Student: The target is the succinoglycan biosynthesis protein ExoI from Xaviernesmea oryzae, possibly just one domain.

Target sequence: MHRSVARLLLLSTTLLTEGGQSFSIAHAAAANFDIPQSGLTILTGDSWRIGEQVFRLYGVQSCLRGTAYTDRAGKQQDCGAVSAAVLAAILRDTKPRCSPVAQISRPSSTPLTIIVVCAAHVGSETLDLGSIIITQGFGFAAMNGHGRPVYAPYLAQEMLAQQARAGLWAFPDVPQPNLDAAQ

Starting minibinder: MPKISSALDLIIYIKKLAKDRGIDFDDFLESKKFQKLLYKLMKKGGNPSDENDFFDDIEKLLDDDDFDFDFDF

Predicted starting complex, target first:
Amino acid sequence: MHRSVARLLLLSTTLLTEGGQSFSIAHAAAANFDIPQSGLTILTGDSWRIGEQVFRLYGVQSCLRGTAYTDRAGKQQDCGAVSAAVLAAILRDTKPRCSPVAQISRPSSTPLTIIVVCAAHVGSETLDLGSIIITQGFGFAAMNGHGRPVYAPYLAQEMLAQQARAGLWAFPDVPQPNLDAAQ
Amino acid sequence: MPKISSALDLIIYIKKLAKDRGIDFDDFLESKKFQKLLYKLMKKGGNPSDENDFFDDIEKLLDDDDFDFDFDF
């Protein structure tokens, strides 16, 4: 469990109304769970839905749908769609087990988003799912509103993937979601 | 030393080295000493999967008796 999640969420809630902060995310006692092999809907390269419940990886940001890169054949590919397809394959192949670390409350009818960290199975190893996505070059370290990584170890892993030209980093025009999100 | 052919293989290797030494993998990645090493790699444009000097430097950091997870400033 990452303690920095609680600090980050407190920073996010400083602008909320006084009464809303009493539901503090740091005390959620939700059980660990396995991602099912069926009944799963991939939403983005860093999020999915099981039934009506939305889940999102802690500290990971995938490229956005509608952003593009140019593949080796010279064709433009939707980066968000490619990232979602890669997430689907990784979830199928590594069968992760997830721990909730936070949740995002939304007004009215919007389902809660549960922020998770997940342990994935790669051969005989257990690896962090966010680490797999980022080091394979299909995810980016999420940045907070102060320009710092949400989870600093992911930025180090992104830099290694970039230098290795892994995944999306093999393409010179890779859309970086943190820069695109600032627009 | 196992064969390193990707950024993922490198992360698996570093995690194993850290575990064998009782060092927390995430704390190592956040350490100022490792971050300096990573910036040095980026400046010369090296591929971390192919750089013997980078591997040797990682092993030296993890084998350093003075290494701790204090982030020197």

Tutor: Every structure and binding effect we discuss is inferred by computation rather than observed.

Student: Would a binder with leucine in place of Ile12, arginine in place of Lys15 and methionine in place of Asn47 bind more weakly than the start, or more strongly?

Tutor: Far more weakly, the prediction says. Originally, Ile12 rests on target Leu127, Lys15 grazes it, and Asn47 meets target Ala164. The mutant has no reliable placement, so the cause is unclear.

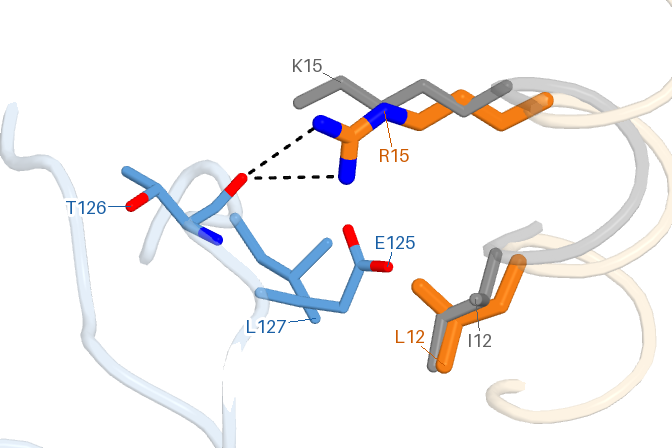
Arginine in place of Lys15 and leucine in place of Ile12 near target Glu125, Thr126 and Leu127, with old side chains gray, new ones orange and target residues blue. Dashes in these pictures mark polar contacts in a single prediction; the description keeps to bonds found in a majority of the models.

Student: How would binding shift with tyrosine in place of Phe25, methionine in place of Leu38 and leucine in place of Phe54?

Tutor: It is predicted to weaken greatly. Leu38 and Phe54 both lie against target Leu160, while Phe25 hardly reaches the target. Reshaping that hydrophobic cluster may be why no dependable complex emerges.

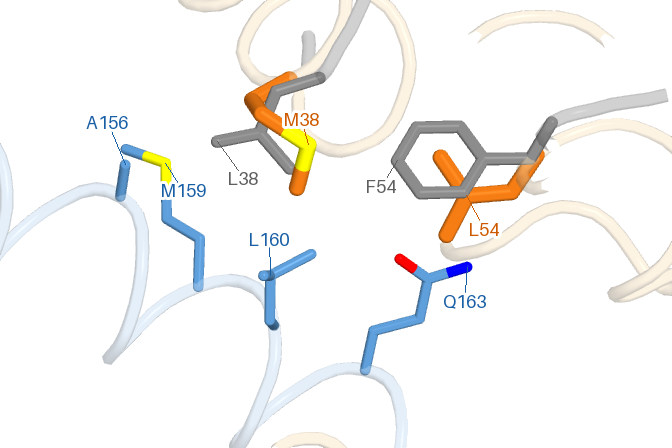
Methionine in place of Leu38 and leucine in place of Phe54, near target Ala156, Met159 and Leu160.

Student: Is binding better with asparagine in place of Leu10, methionine in place of Ile12 and lysine in place of Tyr39?

Tutor: No, it is modelled as far worse, with uncertain docking. The original residues cover target Leu160, Leu127 and Met159 respectively, greasy surfaces that probably suit asparagine and lysine poorly.

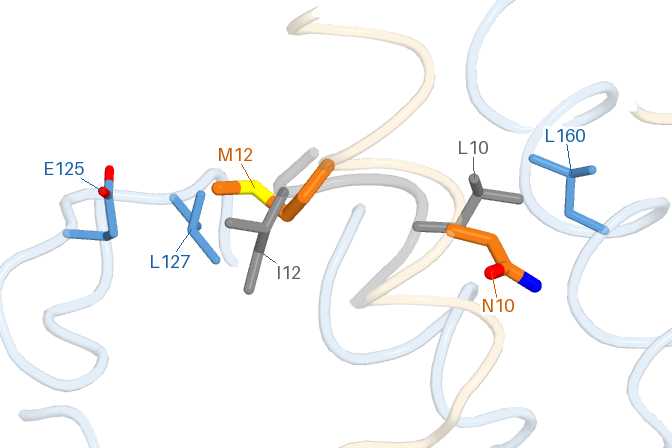
Methionine in place of Ile12 and asparagine in place of Leu10, near target Leu127 and Leu160.

Student: Weaker or stronger with leucine in place of Ile11, serine in place of Leu29 and arginine in place of Leu41?

Tutor: Weaker, by prediction. Ile11 sits against target Thr135, Gln157 and Leu160, Leu29 against target Pro153 and Gln157, and Leu41 skims target Gln163. Serine offers less nonpolar surface, but the mutant's geometry is too uncertain to assign blame.

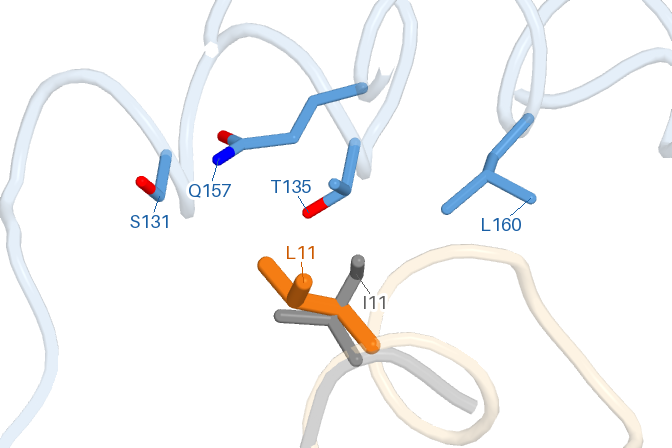
Leucine in place of Ile11, near target Thr135, Gln157 and Leu160.

Student: What happens to binding with asparagine in place of Lys15 and glutamate in place of Asp56?

Tutor: It is expected to strengthen, making this the current lead. In the first helix, Asn15 settles onto target Leu127, which lysine only brushes. Ile11 takes over Ile12's contact with that leucine, and Leu10 leaves target Leu160. The shorter side chain may let the helix reseat, though position 56, away from the interface, could also contribute.

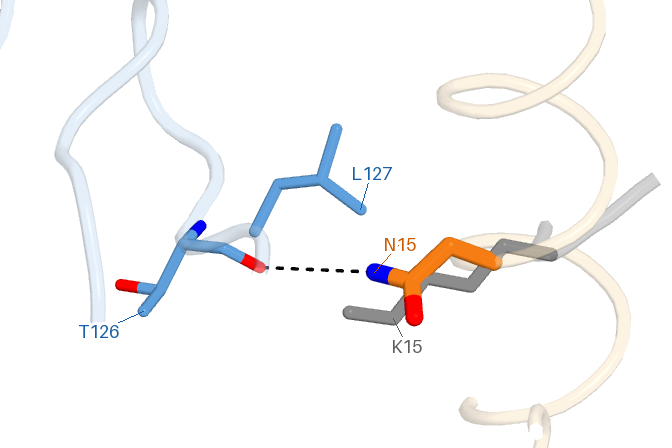
Asparagine in place of Lys15, near target Thr126 and Leu127.

Student: Does binding improve with alanine in place of Ile11, phenylalanine in place of Leu41 and valine in place of Ile58?

Tutor: No, predicted binding is far worse, with no trustworthy arrangement. Ile11 bridges target Leu127, Thr135 and Leu160, probably too wide a span for alanine. The other two positions have little or no target contact in the current lead.

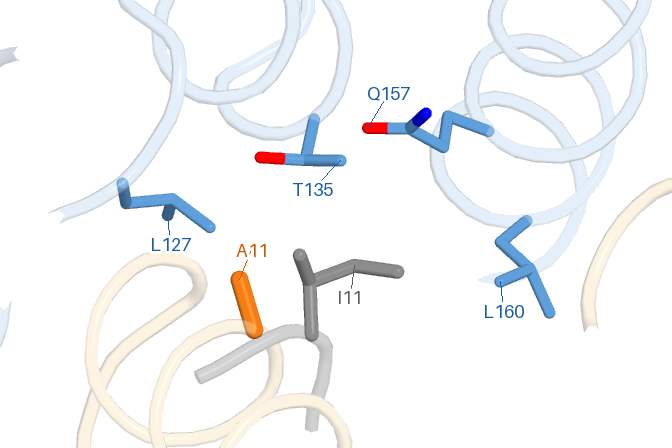
Alanine in place of Ile11, overlaid on the earlier pose near target Leu127, Thr135 and Leu160.

Student: Would leucine in place of Gly45, threonine in place of Gly46 and serine in place of Asn47 weaken or strengthen binding?

Tutor: Weaken it sharply, in the model, leaving the placement unresolved. This binder loop hydrogen-bonds to target Gln163 through Gly46's backbone. Glycine permits turns that other residues resist, so the loop may lose its shape.

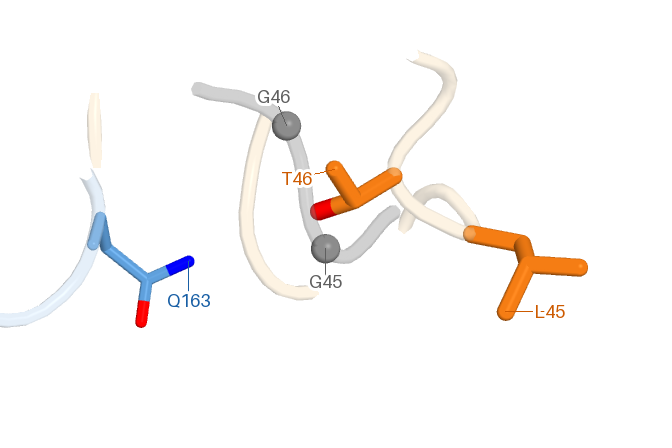
Threonine in place of Gly46 and leucine in place of Gly45, overlaid on the earlier pose near target Gln163.

Student: How would binding respond to arginine in place of Lys19, methionine in place of Glu30 and isoleucine in place of Gln35?

Tutor: It is predicted to strengthen, and this becomes the current lead. Arg19 forms a salt bridge with target Glu125, where lysine has no steady partner. Met30 gives up glutamate's salt bridge to target Arg3 but stays on target Ala152 and Pro153, plausibly a good nonpolar match. Ile35 makes no lasting contact.

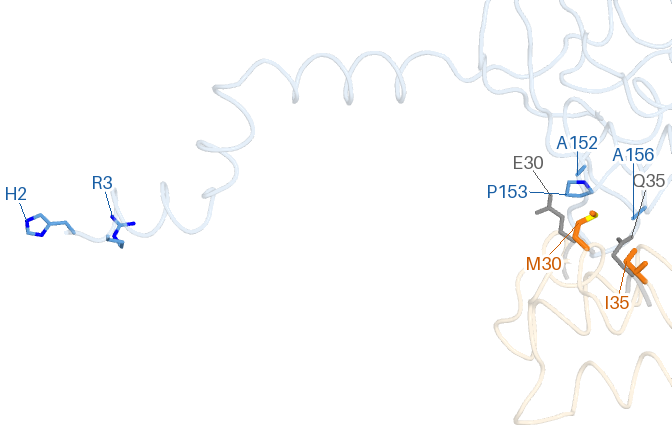
Methionine in place of Glu30 and isoleucine in place of Gln35, near target Arg3, Ala152, Pro153 and Ala156.

Student: Is binding better with phenylalanine in place of Leu8, methionine in place of Ile12 and leucine in place of Asn52?

Tutor: No, it is computed to be far worse. Phe8 keeps leucine's contacts with target Ile132 and Gln136 and adds target Val122 and Leu127. Met12 adds target Glu125, and Leu52 stays off the interface. These contacts don't explain the loss.

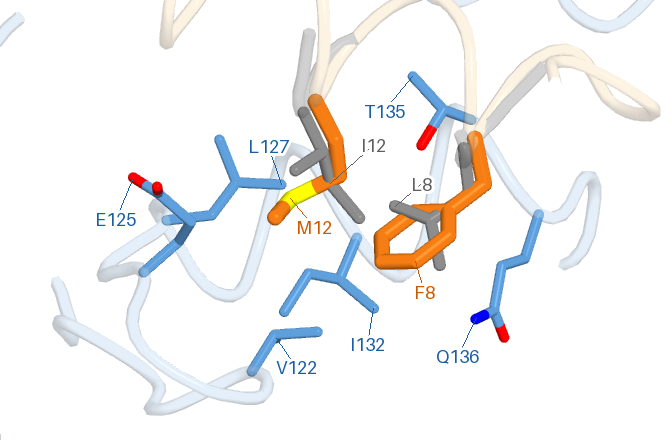
Phenylalanine in place of Leu8 and methionine in place of Ile12, near target Val122, Glu125, Leu127 and Ile132.

Student: Weaker or stronger with glutamine in place of Ile35, lysine in place of Tyr39 and alanine in place of Pro48?

Tutor: Much weaker, we expect. Lys39 loses tyrosine's hold on target Met159, and Ala48 loses proline's on target Leu160, Gln163 and Ala164. Gains elsewhere, at binder Ala7, Leu10 and Leu38, apparently cannot compensate.

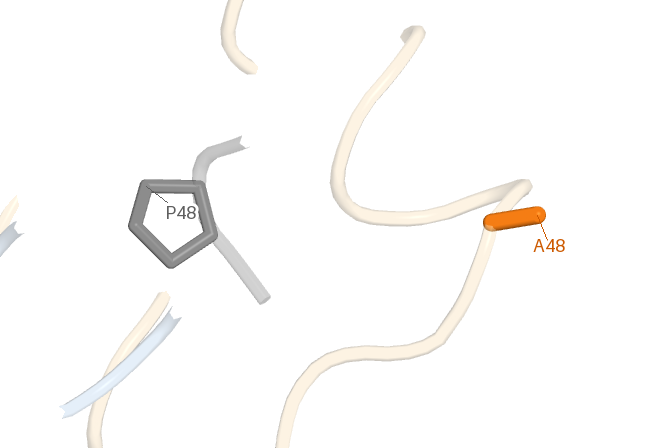
Alanine in place of Pro48, with the old binder overlaid on the new pose.

Student: How would binding shift with valine in place of Leu8, asparagine in place of Ile11 and methionine in place of Asn47?

Tutor: Predicted binding drops steeply, and no clear complex forms. Valine may fall short of target Ile132, while asparagine would put a polar amide between target Leu127 and Leu160.

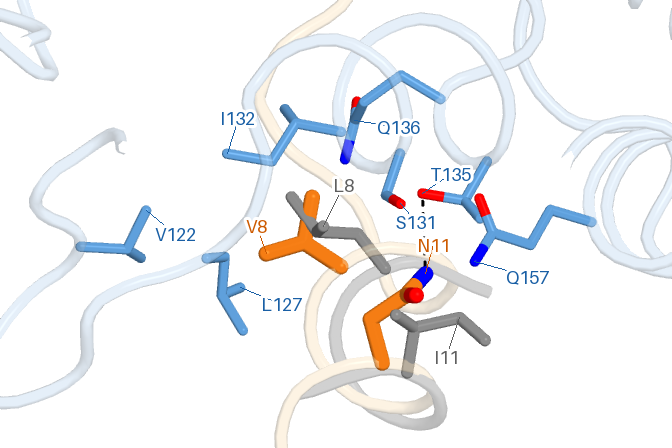
Asparagine in place of Ile11 and valine in place of Leu8, near target Leu127, Ile132 and Thr135.

Student: Is it better with phenylalanine in place of Arg19, leucine in place of Phe34 and tyrosine in place of Leu41?

Tutor: No, far worse by prediction, with doubtful docking. Phenylalanine cannot keep the salt bridge to target Glu125. Phe34 and Leu41 only skim the target, so changing them might instead disturb the binder's fold.

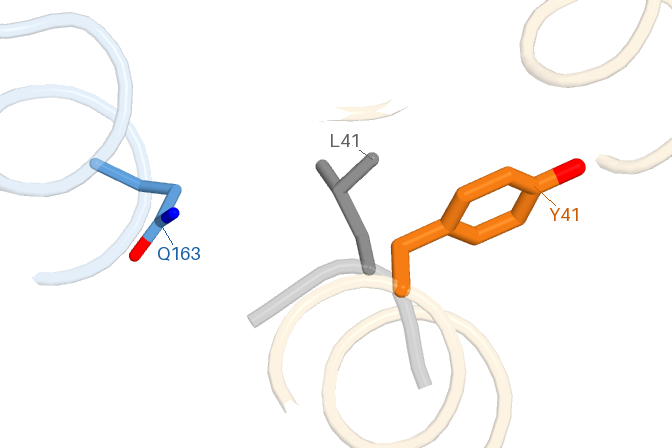
Tyrosine in place of Leu41, overlaid on the earlier pose near target Gln163.

Student: Would serine in place of Leu8, methionine in place of Arg19 and serine in place of Gly46 make binding weaker or stronger?

Tutor: Probably neither; it is modelled as roughly equal, so the current lead stays. The binder sits differently, however. Positions 8 and 19 lose their old partners, while Ser46 hydrogen-bonds to target Tyr154 and, through backbone, target Asp128. This says little about what the usual arrangement tolerates.

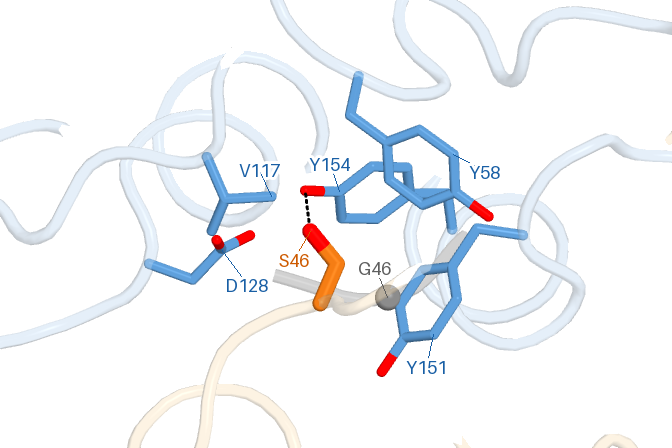
Serine in place of Gly46 near target Tyr58, Asp128, Tyr151 and Tyr154, with the old binder overlaid on the new pose.

Student: What happens with glutamine in place of Ile35, phenylalanine in place of Leu41 and methionine in place of Glu51?

Tutor: Binding is expected to strengthen, and this is now the current lead. In the third helix, Phe41 presses on target Leu160 and Gln163, and both it and Met42 gain backbone hydrogen bonds to that glutamine. Gln35 and Met51 touch lightly, while Asn47 and Pro48 lose contacts. The ring may fill space that leucine leaves open, although it does not rescue the earlier Ala11 mutant.

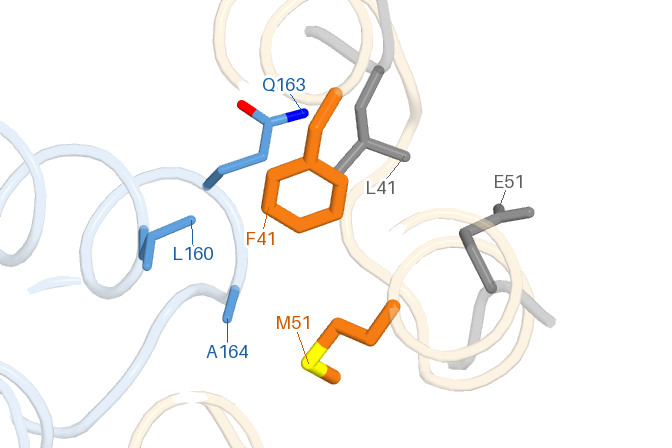
Phenylalanine in place of Leu41 and methionine in place of Glu51, near target Leu160, Gln163 and Ala164.

Student: Is binding better with threonine in place of Asn47, lysine in place of Pro48 and valine in place of Ile58?

Tutor: Better, yes, as predicted, so the current lead takes all three. None touches the target steadily, before or after. Ala7 gains target Ala161 and Phe41 loses its backbone hydrogen bond, which leaves the improvement largely unexplained.

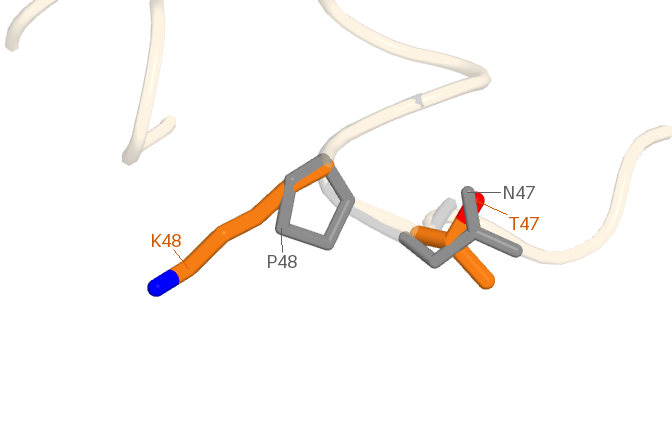
Threonine in place of Asn47 and lysine in place of Pro48, with no target residue close enough to draw.

Student: Weaker or stronger with valine in place of Leu8, methionine in place of Leu38 and methionine in place of Phe41?

Tutor: Far weaker, the model suggests, with no settled placement. Leu38 and Phe41 share target Leu160, and flexible methionines may fit it less snugly. Valine also shortens the side chain facing target Ile132.

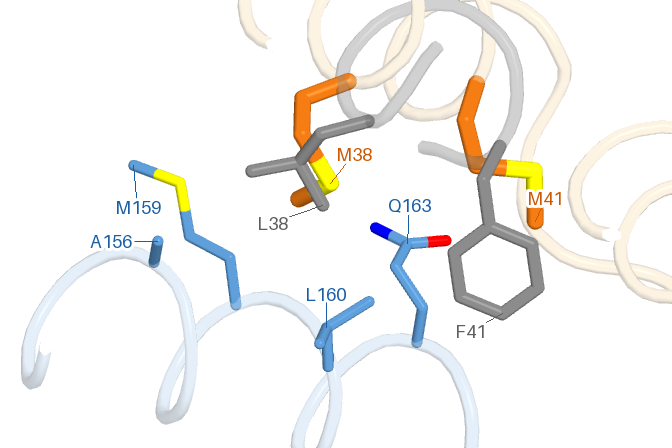
Methionine in place of both Leu38 and Phe41, near target Ala156, Met159, Leu160 and Gln163.

Student: How would binding shift with glycine in place of Leu8, arginine in place of Lys16 and threonine in place of Phe41?

Tutor: It is predicted to weaken greatly, without a credible complex. Glycine removes the side chain facing target Ile132 and may loosen the helix, while threonine offers target Leu160 much less surface. Lys16 only grazes target Glu125.

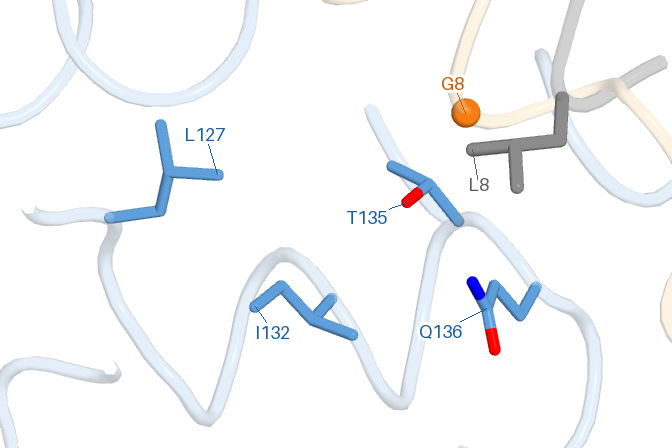
Glycine in place of Leu8, near target Leu127, Ile132, Thr135 and Gln136.

Student: Which design comes out best overall?

Tutor: The one carrying Asn15, Arg19, Met30, Phe41, Thr47, Lys48, Met51, Glu56 and Val58, with Gln35 restored. Its predicted binding is far better than the start's, and its interface is modelled with confidence.

Final sequence: MPKISSALDLIIYINKLARDRGIDFDDFLMSKKFQKLLYKFMKKGGTKSDMNDFFEDVEKLLDDDDFDFDFDF

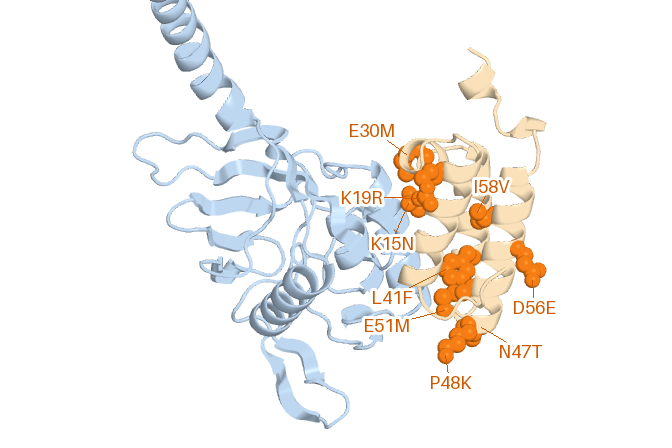
The final complex, with the target pale blue, the binder pale orange and side chains that differ from the start as orange spheres.

Student: So what does this target want from a binder?

Tutor: The predictions favor a fitted hydrophobic face. Binder Leu8 covers target Ile132, and Ile11 spans target Leu127, Thr135 and Leu160. Binder Leu38, Phe41 and Phe54 also surround target Leu160, while Tyr39 and Met42 cover target Met159 and Met30 lies on target Pro153.

Around that face, they favor a compact Asn15 by target Leu127, a positive Arg19 by target Glu125, Asp26 hydrogen-bonding to target Tyr151, and backbone hydrogen bonds to target Gln163.

They generally disfavor small or polar replacements on the hydrophobic face, methionine at binder position 12 or 38, and replacing both loop glycines. Extra bulk is no guarantee either, as the Phe8 mutant shows. Because every mutant combines changes, each single-position preference remains an inference.